# Fitting a nanobody to an MmcQ/YjbR family protein

A tryptophan on one of the target's strands was the landmark of this site, offering a broad aromatic face among charged side chains and neighbouring loops. The target was a predicted DNA-binding protein of the MmcQ/YjbR family from Actinomycetes. All structures here were modelled, and every verdict on binding was computed from them rather than measured.

Target sequence: MDAQKLQQIAGDCAADLPGTDLERRSAPDWDLYKVRGKVFLLMTDLPGHPVVILKADPDHAAALREQHSDITPGYHMNKTHWITVEGGGTVDEELVKELVVGSYRLVVDGLPRSLRPTGV

Starting nanobody: EVQLQASGGGLVQAGGSLRLSCAASRSVSDMLYHGWYRQAPGKQRELVASIFGDGATKYPDSVKGRFAISRDNAENTVYLQMNSLKPEDTAVYYCNTVDGDFDDFWGQGTQVTVSS

Predicted structure:
């Protein structure tokens, strides 16, 4: 799918998740979607093209990278828990939404139960 | 928590050089991002140099070719080398670090004054 469409779909999906807050930074240009202060989605053009950066389990991240040429390790990140999604490959709208929800769930599951958003 | 200590500012004549240091209280090798920012009186804070965890660097056109950011993981310090300084580079300079959870940490500013 087109890379700007990718970011639009990911951002719209994230904005509907409970307790989500958007922080837009202009230096560097990062759009950070957070739940209880923890980032679960980062969108940026810093690689020279639009990308979406998401959290995933290391084993799931490895499987996704093996199955999709448009999924790579997290841009500029040295951690095995982050993936970068680019446009122009096999990632479609439904997979993008699943990855956004999956990242959100991973971050929420790491929160103390008292801090988790209602309904999750 | 990361504590940052910025130093190396001062008064310098136009065309001169300064090297700013940002010493971190914890390992800089685990951070996603380090940045140097500046703010002149009456202006918004602006980015002047960034270095990412993989070593990639980025500069705005206003300082490209004159400023260089570097990182010394052994000393837990990030540097800003500023060459060919101009009066418009006069500002308070701040260092910033972003950790693996995207939490920001800021140092106190160090004043750089470039006389004509």

Numbering runs sequentially along each chain, without an antibody scheme. At the start, the target's W30 was surrounded by the binder's Y33 in CDR1, F52 in CDR2, and V98 and F102 in CDR3. Binder D54 hydrogen-bonded to target H76, while binder D101 and D104 formed salt bridges with target K38 and R25, respectively. Each mutant was made from, and compared with, the best design so far, called the current lead.

## 1. V98->I/F102->Y/D104->R

This CDR3 mutant ranked worse than the starting design, which remained the current lead. Originally, V98 lay against target W30, F102 occupied a hydrophobic patch, and D104 paired with target R25. The mutant could not be placed reliably, so its contacts were unknown. An arginine facing R25 or a hydroxyl in the patch could each have been unfavorable.

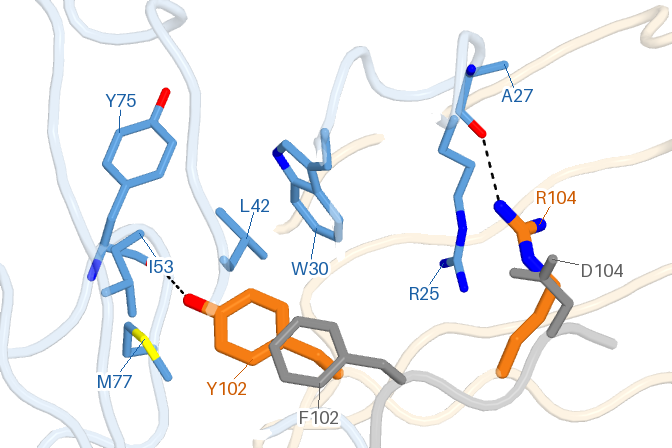
F102->Y/D104->R near target R25, W30, L42 and M77, with old side chains in gray, new ones in orange and target residues in blue. Throughout, dashed lines are the polar contacts of just the one model drawn; the discussion ignores those that don't recur across predictions.

## 2. L32->A

Trimming this CDR1 leucine to alanine was predicted to boost binding greatly. Both side chains rested against target M77, so the local contact did not explain the gain. Elsewhere, binder Y37 and N96 gained hydrogen bonds to target R25, and binder D101 gained a salt bridge to target K55. The nanobody may have settled into a better overall fit. This mutant became the current lead.

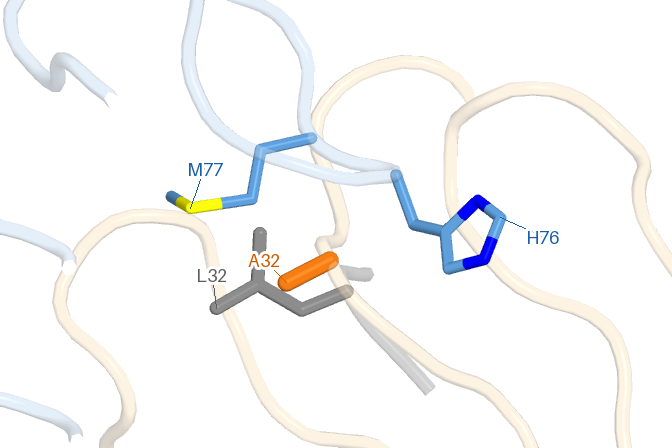
L32->A beside target H76 and M77.

## 3. A32->I

With isoleucine at the same position, the design was expected to be a weaker binder. Alanine had touched target M77, and isoleucine reached target H76 as well. The added contact brought no benefit, perhaps because a branched side chain fitted awkwardly in this version of the interface. Alanine stayed.

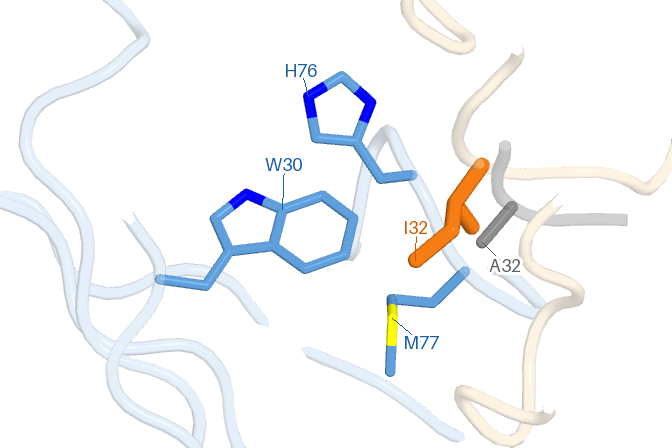
A32->I with target W30, H76 and M77.

## 4. G100->E

Glutamate in place of this CDR3 glycine ranked far worse and was dropped. The glycine backbone had hydrogen-bonded to target W82, which glutamate only grazed. Binder A32 also left target M77, and binder Y37 and N96 lost their bonds to target R25. Glycine permits close approaches and unusual backbone angles, and the loop may have needed that freedom.

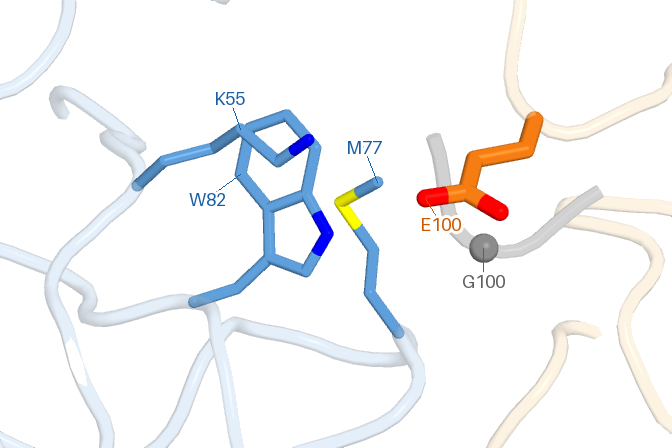
G100->E near target K55, M77 and W82.

## 5. F102->T

This CDR3 replacement was predicted to diminish binding sharply and was not kept. Phenylalanine had nestled among target W30, V39, L42, M77 and W82, whereas threonine gave no dependable model of the complex. A small, polar side chain probably could not cover so broad a hydrophobic surface.

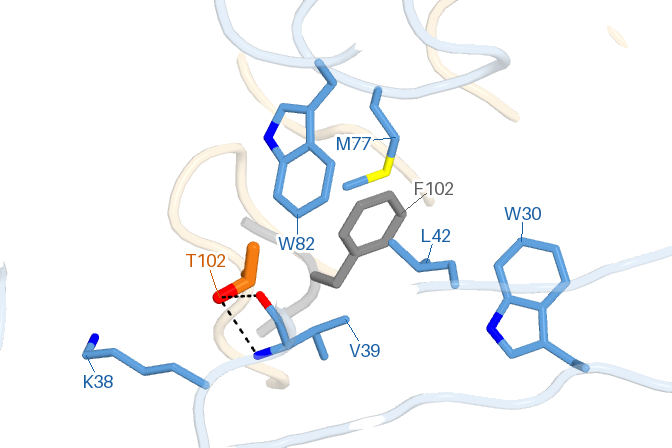
F102->T among target W30, V39, L42, M77 and W82.

## 6. Y33->I

Exchanging this CDR1 tyrosine for isoleucine ranked worse, so tyrosine remained. Its ring had lain against target P28 and W30, but isoleucine reached only W30. The nanobody shifted, and its framework residue Y37 lost hydrogen bonds to target R25 and the A27 backbone, although CDR3 made some new contacts. Flat aromatic rings pack well on proline, which may explain the preference.

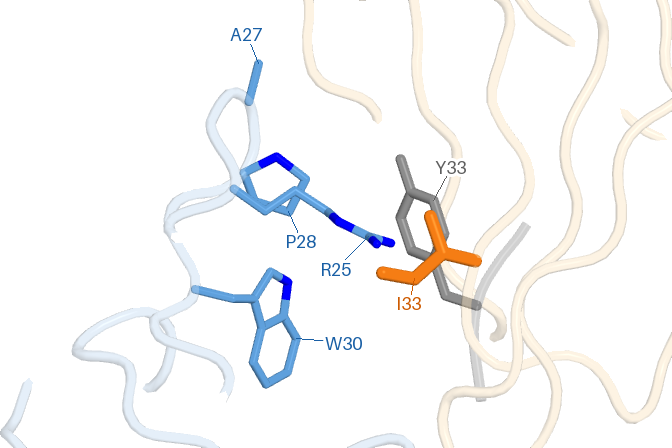
Y33->I alongside target R25, A27, P28 and W30.

## 7. N96->E/D99->N/D104->E

This CDR3 mutant was expected to be a stronger binder and became the current lead. At position 96, a hydrogen bond to target R25 became a salt bridge. E104 kept the salt bridge that aspartate had made to R25 and also packed against that arginine, though it remained near the like charge of target E23. Position 99 made no lasting contact before or after. Better acidic pairing around R25 was a plausible cause, but no replacement was tested alone.

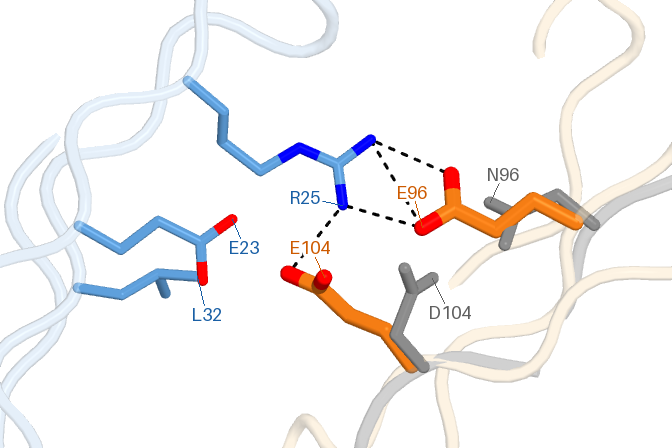
N96->E/D104->E with target E23, R25 and L32.

## 8. A32->I

Isoleucine at CDR1 position 32, now in the altered CDR3 background, ranked better and was carried forward. In the preceding lead, alanine only brushed target H76 and M77. Isoleucine packed against target W30 and M77, while binder F102 gained target Y75 and binder F52 lost target L46.

The same replacement had ranked worse in mutant 3. The CDR3 changes may have adjusted how CDR1 sat, leaving room that isoleucine could usefully fill. A verdict in one background therefore need not transfer to another.

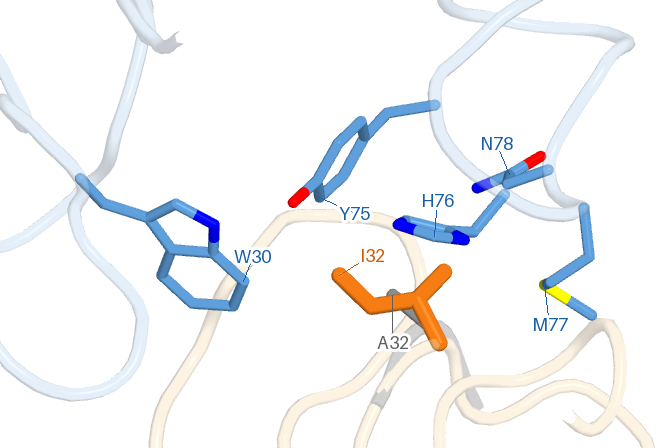
A32->I near target W30, Y75, H76 and M77.

## 9. D30->E/M31->L/F52->H

Together these replacements were predicted to diminish binding greatly, leaving the current lead in place. In CDR1, positions 30 and 31 lost their faint contact with target M77. In CDR2, phenylalanine had spanned target P28, Y75 and H76, but histidine retained only H76. Binder D54 also let go of H76, and binder Y33 left target W30. The smaller, more polar ring was a reasonable suspect, though its effect was not isolated.

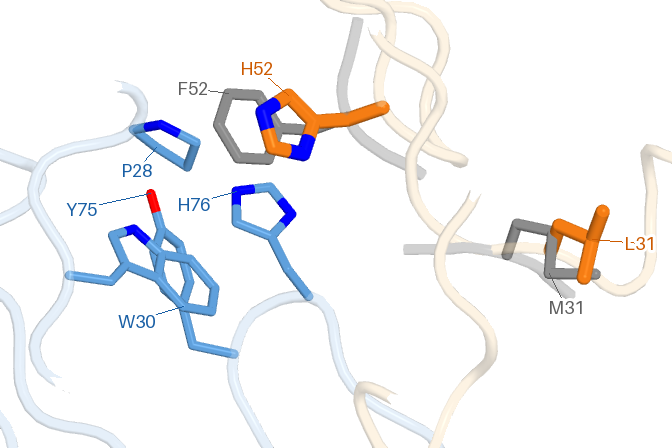
M31->L/F52->H with target P28, W30, Y75 and H76.

## 10. D30->S/I32->V/D54->E

This combination ranked far worse and was discarded. S30 made no stable contact, and V32 touched target H76 instead of W30 and M77. In CDR2, D54 had held H76 through packing and both backbone and side-chain hydrogen bonds, none of which glutamate preserved. Valine and glutamate each differed by just one carbon from the residue they replaced, suggesting that reach mattered here as well as chemical class.

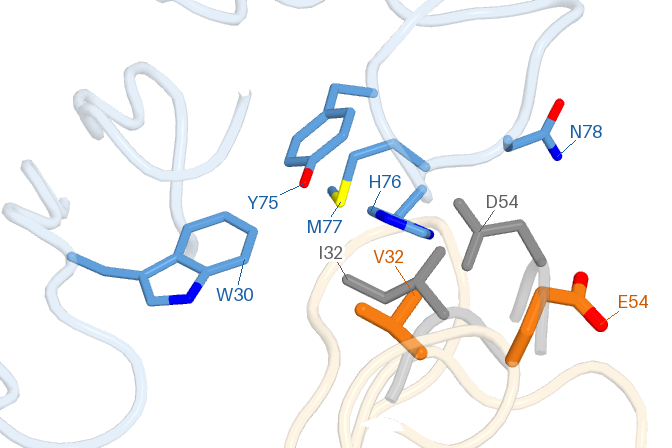
I32->V/D54->E beside target W30, H76, M77 and N78.

## 11. M31->I/V98->M/F102->L

The resulting design was expected to be a much weaker binder and was set aside. I31 had no consistent partner, while M98 kept valine's contact with target W30 and added target R25. L102 retained target V39 and L42 but exchanged I53, Y75 and W82 for W30 and M77. Binder Y33 lost W30, and binder D54 lost its side-chain bond to target H76. Leucine may have filled the patch less well than a ring, although the other replacements could have contributed.

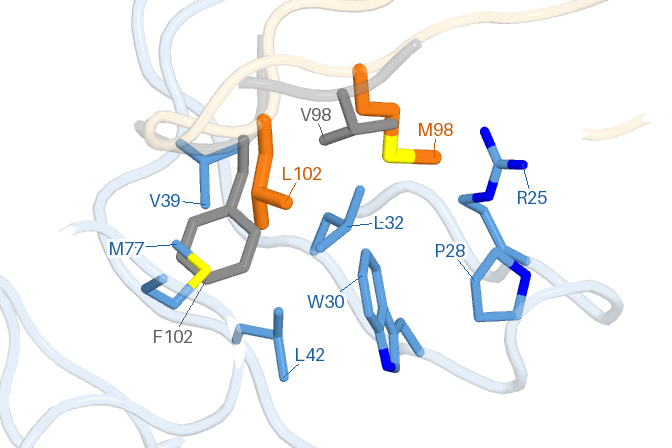
V98->M/F102->L among target R25, W30, V39, L42 and M77.

## 12. I32->L/Y33->M/G53->S

These CDR1 and CDR2 replacements ranked far worse, and none was retained. Binder L32 met target H76 rather than W30 and M77, and M33 merely skimmed the P28 and W30 surface that tyrosine had covered. Serine formed a hydrogen bond to H76, which glycine had scarcely touched, but binder D54 lost one. Binder V98 also left W30. The new polar contact apparently could not offset poorer packing around the tryptophan.

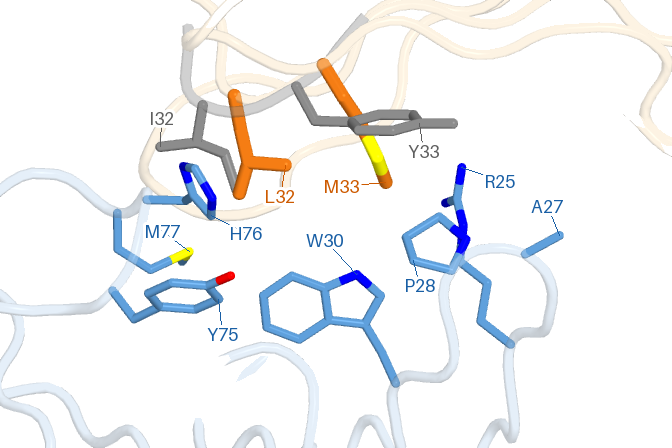
I32->L/Y33->M near target P28, W30, H76 and M77.

## 13. D101->S

Serine at this CDR3 position was predicted to diminish binding substantially, so aspartate stayed. D101 had formed a salt bridge with target K55 and a hydrogen bond with target W82, and the shorter, neutral serine held neither. Its neighbours changed too: G100 lost its backbone bond to W82, and F102 traded target I53 and Y75 for target L32 and M77. The carboxylate probably helped position this whole stretch of loop.

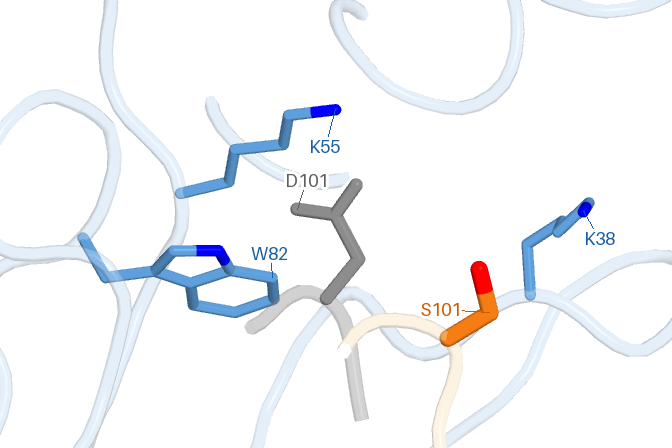
D101->S with target K38, K55 and W82.

## 14. G53->M/E96->W/V98->K

Against the current lead, this mutant ranked far worse and went no further. Neither M53 nor W96 engaged the target consistently, and the salt bridge from position 96 to target R25 disappeared. K98 bonded to the backbone of target H76 in place of valine's packing on target W30. The nanobody moved, taking its Y33 away from target P28 and W30. Added bulk and altered charge were both plausible causes.

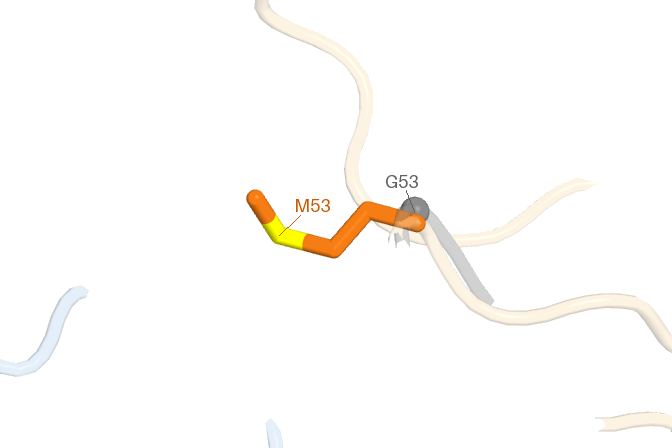
G53->M with the old binder laid onto the new pose and no target residue close enough to draw.

## 15. D54->L

With leucine at this CDR2 position, the nanobody was expected to be a far weaker binder, and the current lead stood. Leucine still touched target H76 but lacked aspartate's hydrogen bonds. The binder changed position, and even CDR3 lost its links from G100 to target W82 and from D101 to target K55. Together with mutant 10, this suggested that the position needed a short hydrogen-bonding side chain.

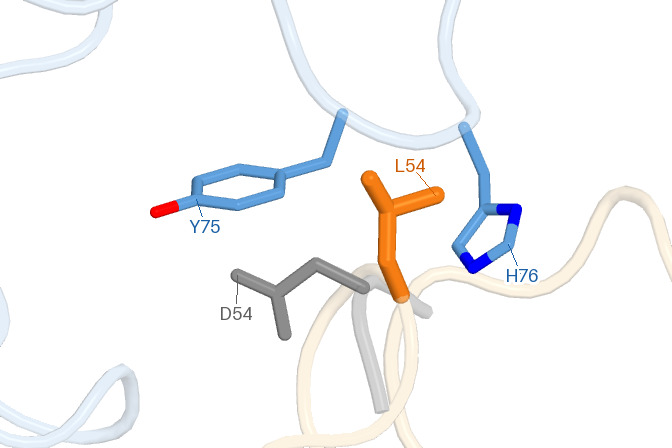
D54->L beside target Y75 and H76, with the old binder laid onto the new pose.

## 16. M31->L/Y33->I/D101->I

This set was predicted to diminish binding severely and was not adopted. No trustworthy arrangement emerged, so the new contacts could not be read. M31 had been peripheral, but the mutant removed both the ring against target P28 and W30 and the charge paired with target K55. The outcome agreed with the single replacements in mutants 6 and 13.

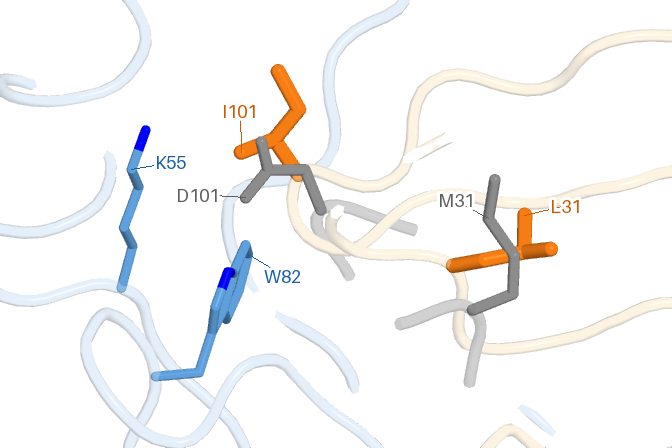
M31->L/D101->I with target K55 and W82.

## 17. D30->Q/F52->K/G100->A

Changing these positions across the three CDRs ranked far worse, and the current lead was unchanged. Q30 lost aspartate's light touch on target M77, and K52 gave up phenylalanine's packing on target P28, Y75 and H76. A100 only brushed M77 and W82, where glycine had made backbone hydrogen bonds to target N78 and W82. Binder I32 and D54 also lost contacts. Either the missing ring or a more constrained CDR3 could have been responsible.

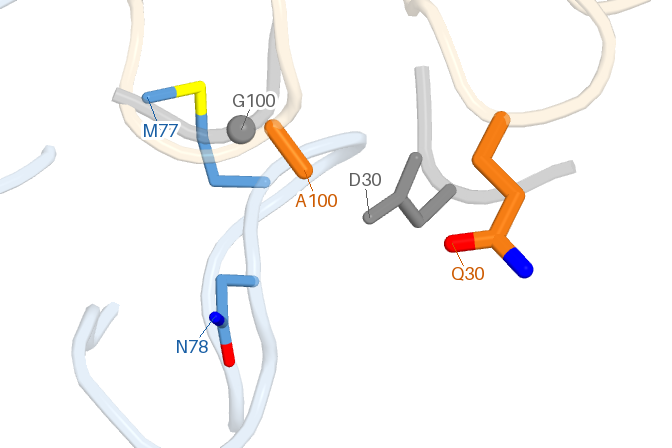
D30->Q/G100->A near target M77 and N78.

## The best design and what the target favored

Mutant 8 was the best design overall, with a confidently modelled interface, and was expected to be a much stronger binder than the start. It differed from the start by L32->I/N96->E/D99->N/D104->E.

Final nanobody: EVQLQASGGGLVQAGGSLRLSCAASRSVSDMIYHGWYRQAPGKQRELVASIFGDGATKYPDSVKGRFAISRDNAENTVYLQMNSLKPEDTAVYYCETVNGDFDEFWGQGTQVTVSS

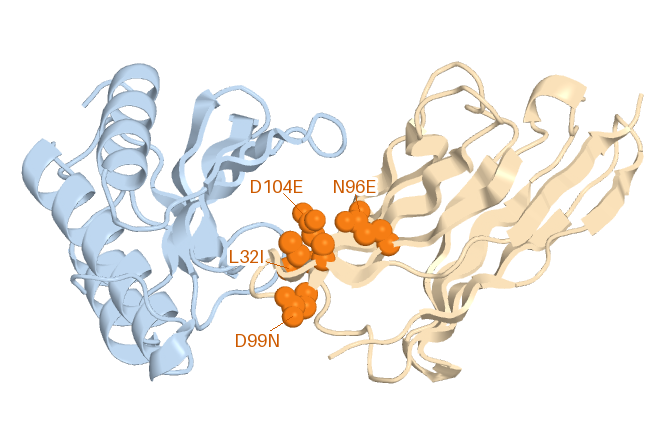
The whole final complex, with the target in pale blue, the binder in pale orange and side chains that differ from the start as orange spheres.

The predictions favored aromatic rings on the target's hydrophobic surfaces: binder F102 against V39, L42, I53, Y75 and W82, binder Y33 against P28 and W30, and, on less direct evidence, binder F52 against P28, Y75 and H76. The binder's V98 and I32 completed the packing on target W30, with isoleucine preferred over alanine only after CDR3 had changed.

Around that core, the models favored well-placed acids: binder E96 and E104 at target R25, D101 at target K55, and the short D54 at target H76. Binder G100 supplied backbone hydrogen bonds to target N78 and W82. Binder D103 paired with target K38, and framework Y37 and L47 met target A27, though these positions were never varied.

The predictions argued against replacing those rings with smaller or non-aromatic side chains, removing the acids at binder positions 54 and 101, or adding a side chain at 100. Mutants that introduced lysine or arginine also ranked worse, although always alongside other replacements. A new contact was a poor guide by itself, since many lower-ranked mutants gained one while loosening their modelled hold on target W30, H76 or R25.